Engineer: What is the target?

Analyst: Nucleoside diphosphate kinase regulator, possibly just one domain of it. The site spans helices, strands and loops, mixing hydrophobic and charged side chains.

Engineer: The target sequence is MATLPSIIINRLDAERLERLIDRVAATDRQVAEQLEDELERAEVVEPHEVPADIVSMNSRVEFTDLTRQQTLMRTLVYPHALPGQQDGLSVLAPLGAALLGLKVGSLIEWRLPDGSLHEVRIEALHYQPESAGDLHR

The starting binder, a nanobody, is QVQLAESGGGLVQPGGSLRLSCSASGGDGGILFAGWYRQAPGKQRELVASIDFYIPDDTNYADSVKGRFTISRDNVEKRVYLEMNNLKPEDTAVYYCNALGFYDRYWGQGTQVTVSS

Predicted structure:
Amino acid sequence: MATLPSIIINRLDAERLERLIDRVAATDRQVAEQLEDELERAEVVEPHEVPADIVSMNSRVEFTDLTRQQTLMRTLVYPHALPGQQDGLSVLAPLGAALLGLKVGSLIEWRLPDGSLHEVRIEALHYQPESAGDLHR
Amino acid sequence: QVQLAESGGGLVQPGGSLRLSCSASGGDGGILFAGWYRQAPGKQRELVASIDFYIPDDTNYADSVKGRFTISRDNVEKRVYLEMNNLKPEDTAVYYCNALGFYDRYWGQGTQVTVSS
Repeated sequence: MATLPSIIINRLDAERLERLIDRVAATDRQVAEQLEDELERAEVVEPHEVPADIVSMNSRVEFTDLTRQQTLMRTLVYPHALPGQQDGLSVLAPLGAALLGLKVGSLIEWRLPDGSLHEVRIEALHYQPESAGDLHR
Repeated sequence: QVQLAESGGGLVQPGGSLRLSCSASGGDGGILFAGWYRQAPGKQRELVASIDFYIPDDTNYADSVKGRFTISRDNVEKRVYLEMNNLKPEDTAVYYCNALGFYDRYWGQGTQVTVSS
């Protein structure tokens, strides 16, 4: 059996993300394709089945950009929530798309739009809707 | 570090119009979301309008400005605009541009809008 990347997304967010990708594709096809690629490799589960250490939509994520040596805390959100979320990181941002569905402790490499490569490590989740019982967020 | 520059403020009579502009420069990967906030003397800063850079019709307005103000963007020039029409004395404030860059949110220095007869 081939080893596949481990990424987990709940069914509600998979449906929401598909609709979001369709809306974005007319405006920024590269962003839409990145998010589509993430969704295609995901194991889709019911909300109550998401492990507590998986970055999900609306999770408050602590992560370190190892290339910049900077630790940040952001809430991964859909674009419509950005006006009300001071610490928001849009799932449309390349970093937001890259974090979605990954396990705490994961080390990822991702390319910024300017071509530079950064390494990011997921340090902790300080809130995850699924483990907090907020199964419809 | 992204730097935001506002322009277009000034003194205008009630019923008049102004157009605010915000430009971004610096080494981020682009603007994902932007908005205009304002702060009148003795009051807290409030959201005036916001716009998503990937979903063109996804705009948001404070109730007090709906129908009078229009936010828009220019992806080529990396600018955000606020058209302010039918200005009222209560619109007097310092207006701040806010942008969500790749990692951080950034604020401009502010531009004064004064509506007075």

Analyst: Numbering is sequential along each chain, not by an antibody scheme. All structures and binding effects here are computed, not measured. The starting design has no reliable pose, and each step is compared with the incumbent, the best design so far.

Engineer: What do F102I and Y103L do in CDR3?

Analyst: The pair scores below the start. Two aromatic rings become aliphatic side chains, but neither design docks convincingly, so contacts offer no explanation.

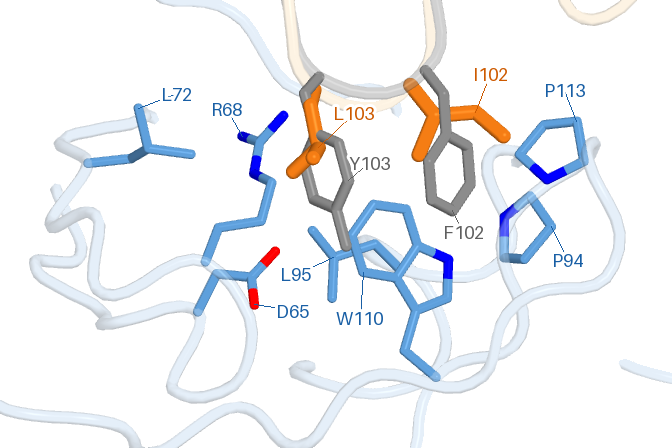
F102I and Y103L near target Arg68, Leu95 and Pro113, with old side chains gray, new ones orange and target residues blue. Here and below, any dashes link polar atoms that lie close in one sampled model; some don't hold up in repeat predictions, and the text doesn't count them.

Engineer: And Y54Q, in CDR2?

Analyst: It is expected to enhance affinity greatly, and becomes the incumbent. A credible pose appears, with Gln54 hydrogen bonding to target Thr27, Asp28 and the backbone of Leu92, against which it also packs. Tyrosine may have been too bulky here.

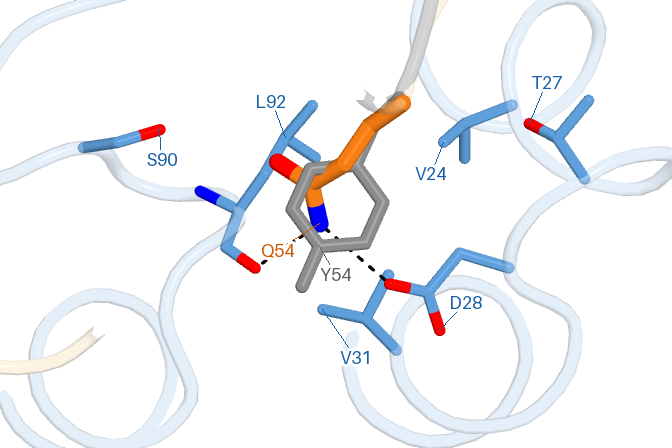
Y54Q with target Thr27, Asp28 and Leu92.

Engineer: What about I55T next door?

Analyst: The calculation strongly disfavors it. Ile55 rests on target Leu20, Arg23, Pro79 and Leu92, and with threonine the pose becomes uncertain. A smaller, polar side chain probably serves this largely hydrophobic patch poorly.

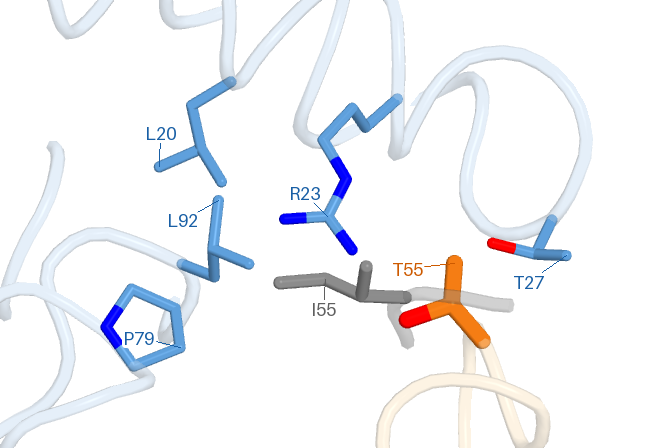
I55T overlaid on the earlier pose, near target Leu20, Arg23, Pro79 and Leu92.

Engineer: Suppose I55L and P56R come with F102G.

Analyst: That design is predicted to bind more tightly, and all three carry forward. Leu55 keeps the hydrophobic patch, trading target Leu20 for Val24, while Arg56 lies against target Thr27 as proline did. Gly102 gives up phenylalanine's packing on target Pro94 and Pro113. Elsewhere, binder Tyr103 gains target Phe63, and binder Asp104 loses its salt bridge to target Arg74. No single substitution can take the credit.

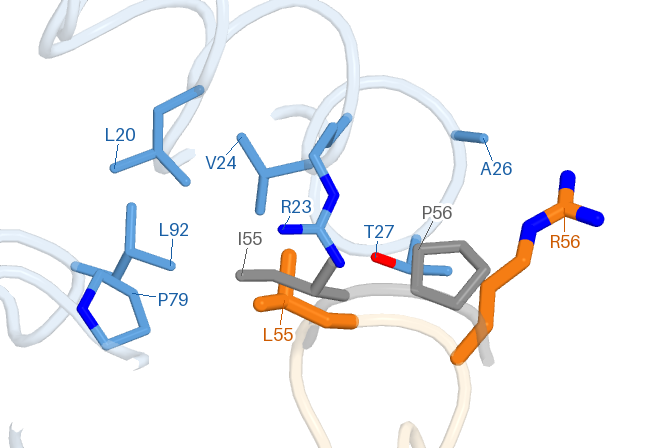
I55L and P56R with target Arg23, Val24, Thr27 and Leu92.

Engineer: How does G29H in CDR1 fare with Q54P?

Analyst: Together they score above the incumbent and replace it. Gly29 only grazed target Pro113, and His29 has no steady partner. Pro54 exchanges glutamine's hydrogen bonds for a backbone bond to target Ala25, and packs on target Asp28 and Leu92. Binder Leu55 regains Leu20, and binder Arg56 shifts from Thr27 to Ala25. Proline may stiffen CDR2 helpfully, though its effect isn't isolated.

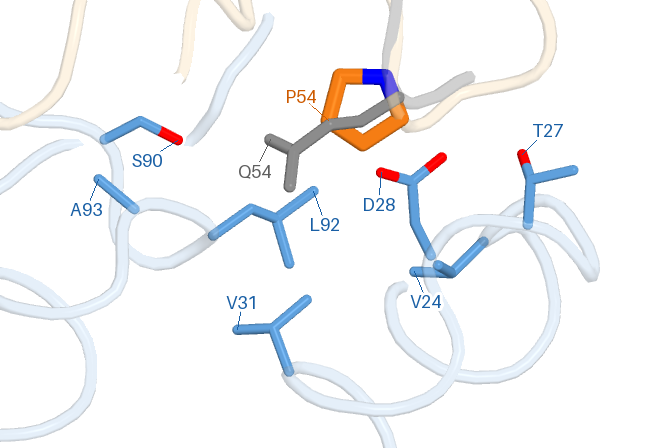
Q54P with target Thr27, Asp28 and Leu92.

Engineer: What happens with D104S in CDR3?

Analyst: Predicted affinity falls sharply. Asp104 now forms a salt bridge with target Arg68, which neutral serine cannot replace, and no dependable pose remains. The charge pair seems to help hold CDR3.

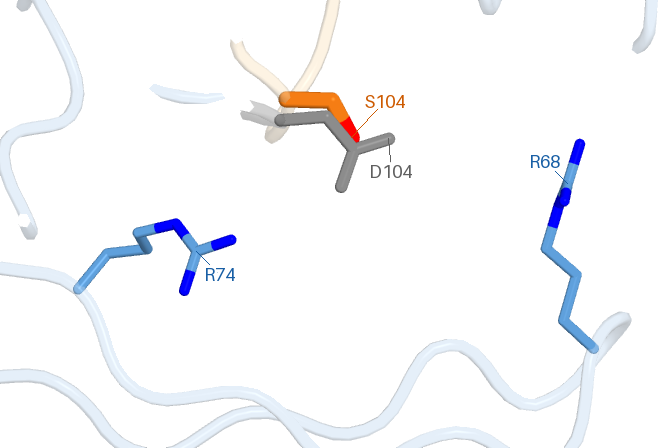
D104S with target Arg68 and Arg74.

Engineer: And R56E, back in CDR2?

Analyst: It scores far below the incumbent. Arg56 hydrogen bonds to the backbone of target Arg23 and packs on Ala25, whereas the glutamate variant has no clear placement. Glutamate's side chain cannot donate that bond, and nearby target Asp22 may repel it.

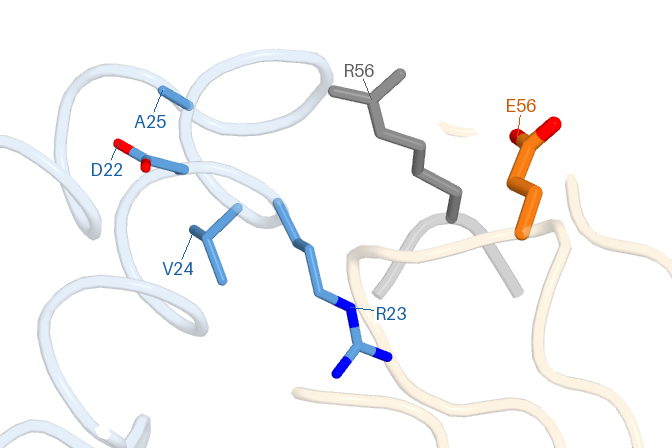
R56E with target Asp22, Arg23 and Ala25.

Engineer: What if L32Y in CDR1 accompanies D104S?

Analyst: The combination is expected to reduce affinity. Tyr32 keeps leucine's contact with target Ala93 and adds Ser90. Ser104 lacks the salt bridge, and binder Tyr103 stops packing on target Arg68. The setback is milder than with D104S alone, so tyrosine may partly compensate.

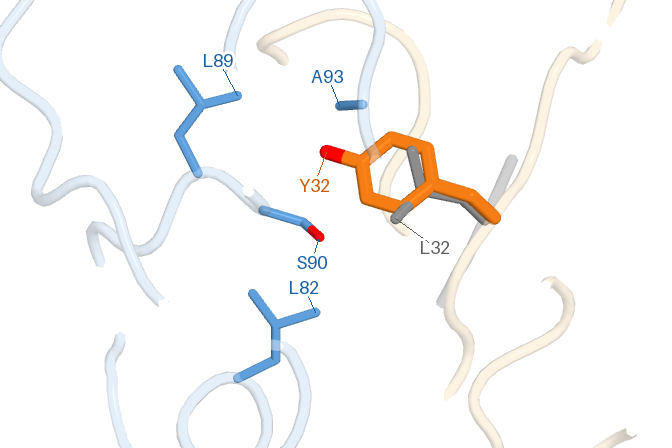
L32Y with target Ser90 and Ala93.

Engineer: Take D28N, F53P and Y103F, one in each CDR.

Analyst: This variant is predicted to bind much more weakly. Binder residue 28 moves from target Asp114 to a backbone bond with Pro113, and residue 53 loses its faint touch on target Asp28. Phe103 reaches more hydrophobic residues but lacks tyrosine's hydrogen bonds to target Asp65 and Arg68. Binder Phe33 also leaves target Leu82 and Pro83, and framework Tyr37 loses its bond to the Pro83 backbone. These losses may outweigh the new packing, but the blame can't be apportioned.

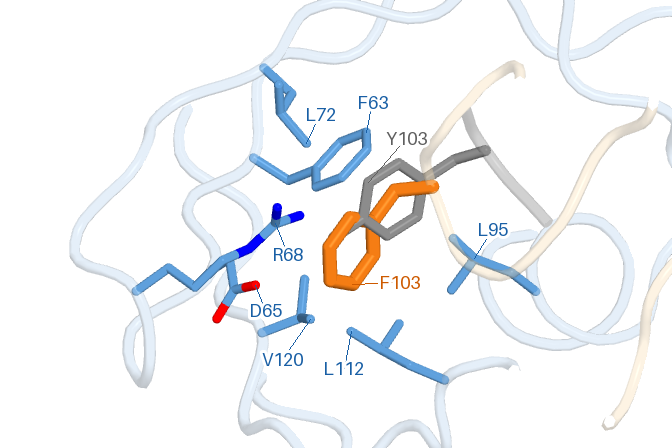
Y103F with target Phe63, Asp65, Arg68 and Leu95.

Engineer: How about Y103F with P54D and D58E?

Analyst: The set is heavily disfavored by the calculation, with no trustworthy pose. Besides removing the tyrosine hydroxyl, it puts an acid where Pro54 packed on target Asp28, and lengthens CDR2's Asp58, the salt-bridge partner of target Arg23. Charge repulsion is one possible cause.

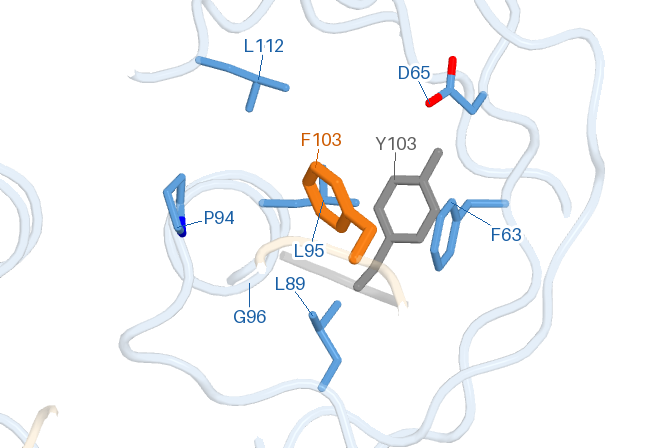
Y103F overlaid on the earlier pose, near target Phe63, Asp65 and Leu95.

Engineer: And L100F, Y103W and D104G, all in CDR3?

Analyst: They are expected to reduce affinity greatly, and the pose is unresolved. Larger rings replace Leu100, which sat on target Leu82, and Tyr103, possibly crowding both spots. Glycine also removes the bridge to target Arg68, which might be explanation enough.

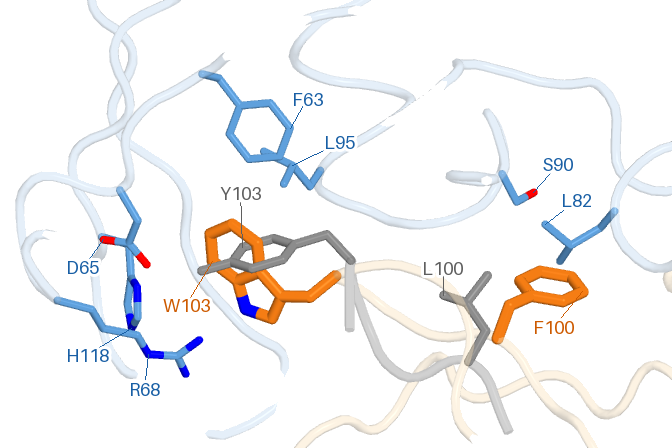
L100F and Y103W with target Phe63, Arg68, Leu82 and Leu95.

Engineer: What does D58S do alone?

Analyst: It scores far below the incumbent. The salt bridge to target Arg23 goes, along with confidence in the pose, suggesting that this charge helps secure CDR2.

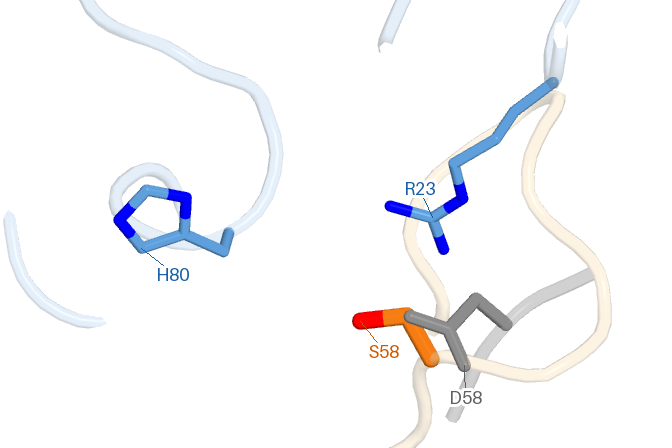
D58S with target Arg23 and His80.

Engineer: What about D28Y, F33G and G102R?

Analyst: Much weaker binding is predicted, with no settled pose. Binder Asp28 touched target Asp114, Phe33 covered target Leu82 and Pro83, and Gly102 only brushed target Leu89 and Ala93. Removing the ring or pushing arginine toward hydrophobic surface could each hurt, but they aren't separated.

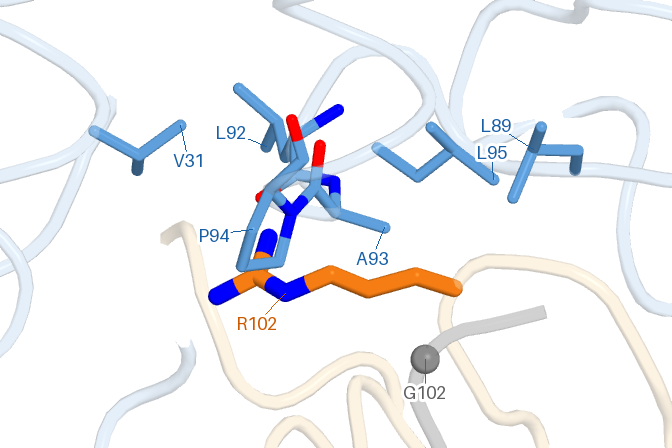
G102R overlaid on the earlier pose, near target Leu89, Ala93 and Pro94.

Engineer: And L100N with G101A?

Analyst: The calculation disfavors the pair. Leu100 packed on target Leu82, while Asn100 merely skims Leu82 and Gly88. Residue 101 has no steady contact either way, so lost hydrophobic packing is the likelier cause.

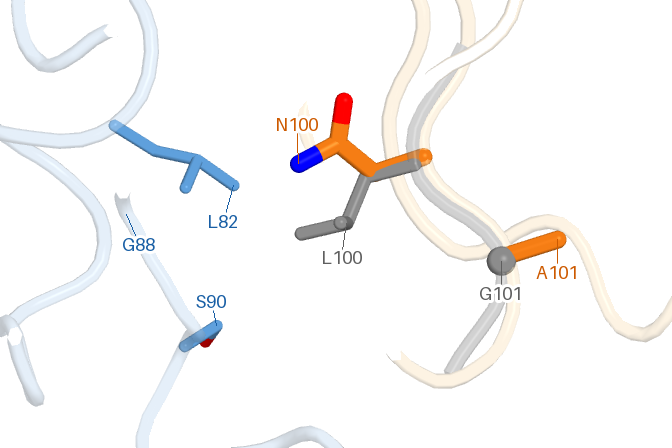
L100N and G101A with target Leu82, Gly88 and Ser90.

Engineer: Suppose L32Y is paired with D58S.

Analyst: Predicted affinity is about unchanged, and the incumbent stays. Ser58 forfeits the bridge to target Arg23, Tyr32 again adds target Ser90, and binder Asp28 picks up target Pro113. Since D58S alone is so costly, tyrosine appears to compensate, although L32Y is never assessed by itself.

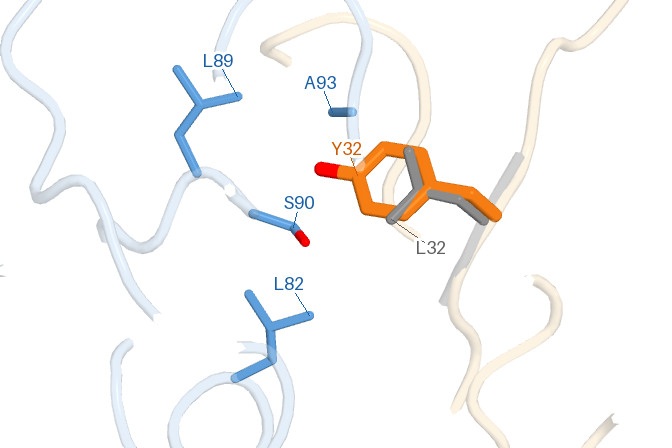
L32Y with target Leu82, Ser90 and Ala93.

Engineer: What about L100N by itself?

Analyst: It scores below the incumbent. Asn100 hydrogen bonds to the backbone of target Gly88 instead of packing on Leu82. Binder Asp28 and Arg105 gain contacts with target Pro113 and Gln86 respectively, but these apparently don't repay the loss.

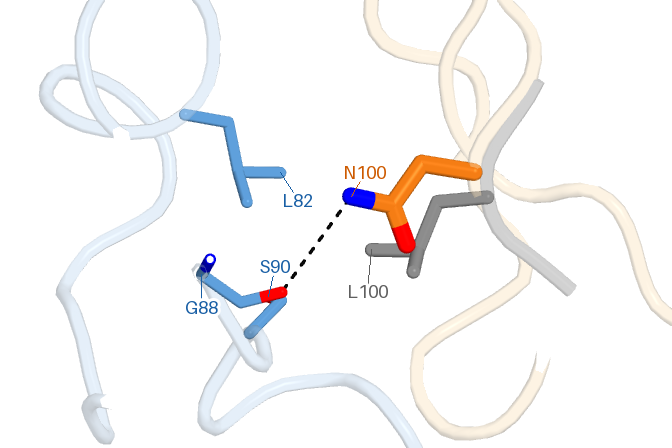
L100N with target Leu82, Gly88 and Ser90.

Engineer: Which design is best overall?

Analyst: The one carrying G29H, Y54P, I55L, P56R and F102G. It is predicted to bind far more tightly than the start, with a moderately confident interface.

Its sequence is QVQLAESGGGLVQPGGSLRLSCSASGGDHGILFAGWYRQAPGKQRELVASIDFPLRDDTNYADSVKGRFTISRDNVEKRVYLEMNNLKPEDTAVYYCNALGGYDRYWGQGTQVTVSS

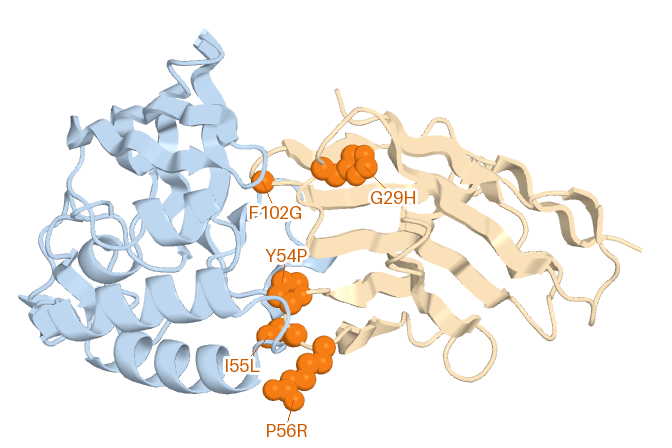
The final complex, with the target pale blue, the binder pale orange and side chains that differ from the start as orange spheres.

Engineer: What does this target want from a binder?

Analyst: In CDR2, the predictions favor proline or glutamine over tyrosine at 54, leucine or isoleucine at 55 against target Leu20, Pro79 and Leu92, and Arg56 and Asp58 engaging target Arg23. In CDR3, they favor Leu100 on target Leu82 and Asp104 paired with target Arg68. Binder Tyr103 combines packing on target Phe63 and Leu95 with bonds to Asp65 and Arg68, while binder Phe33 and the framework cover target Pro83, though neither role is isolated.

The predictions argue against threonine at 55, asparagine at 100, a reversed charge at 56, and removing either salt bridge, a loss that binder Tyr32 may cushion.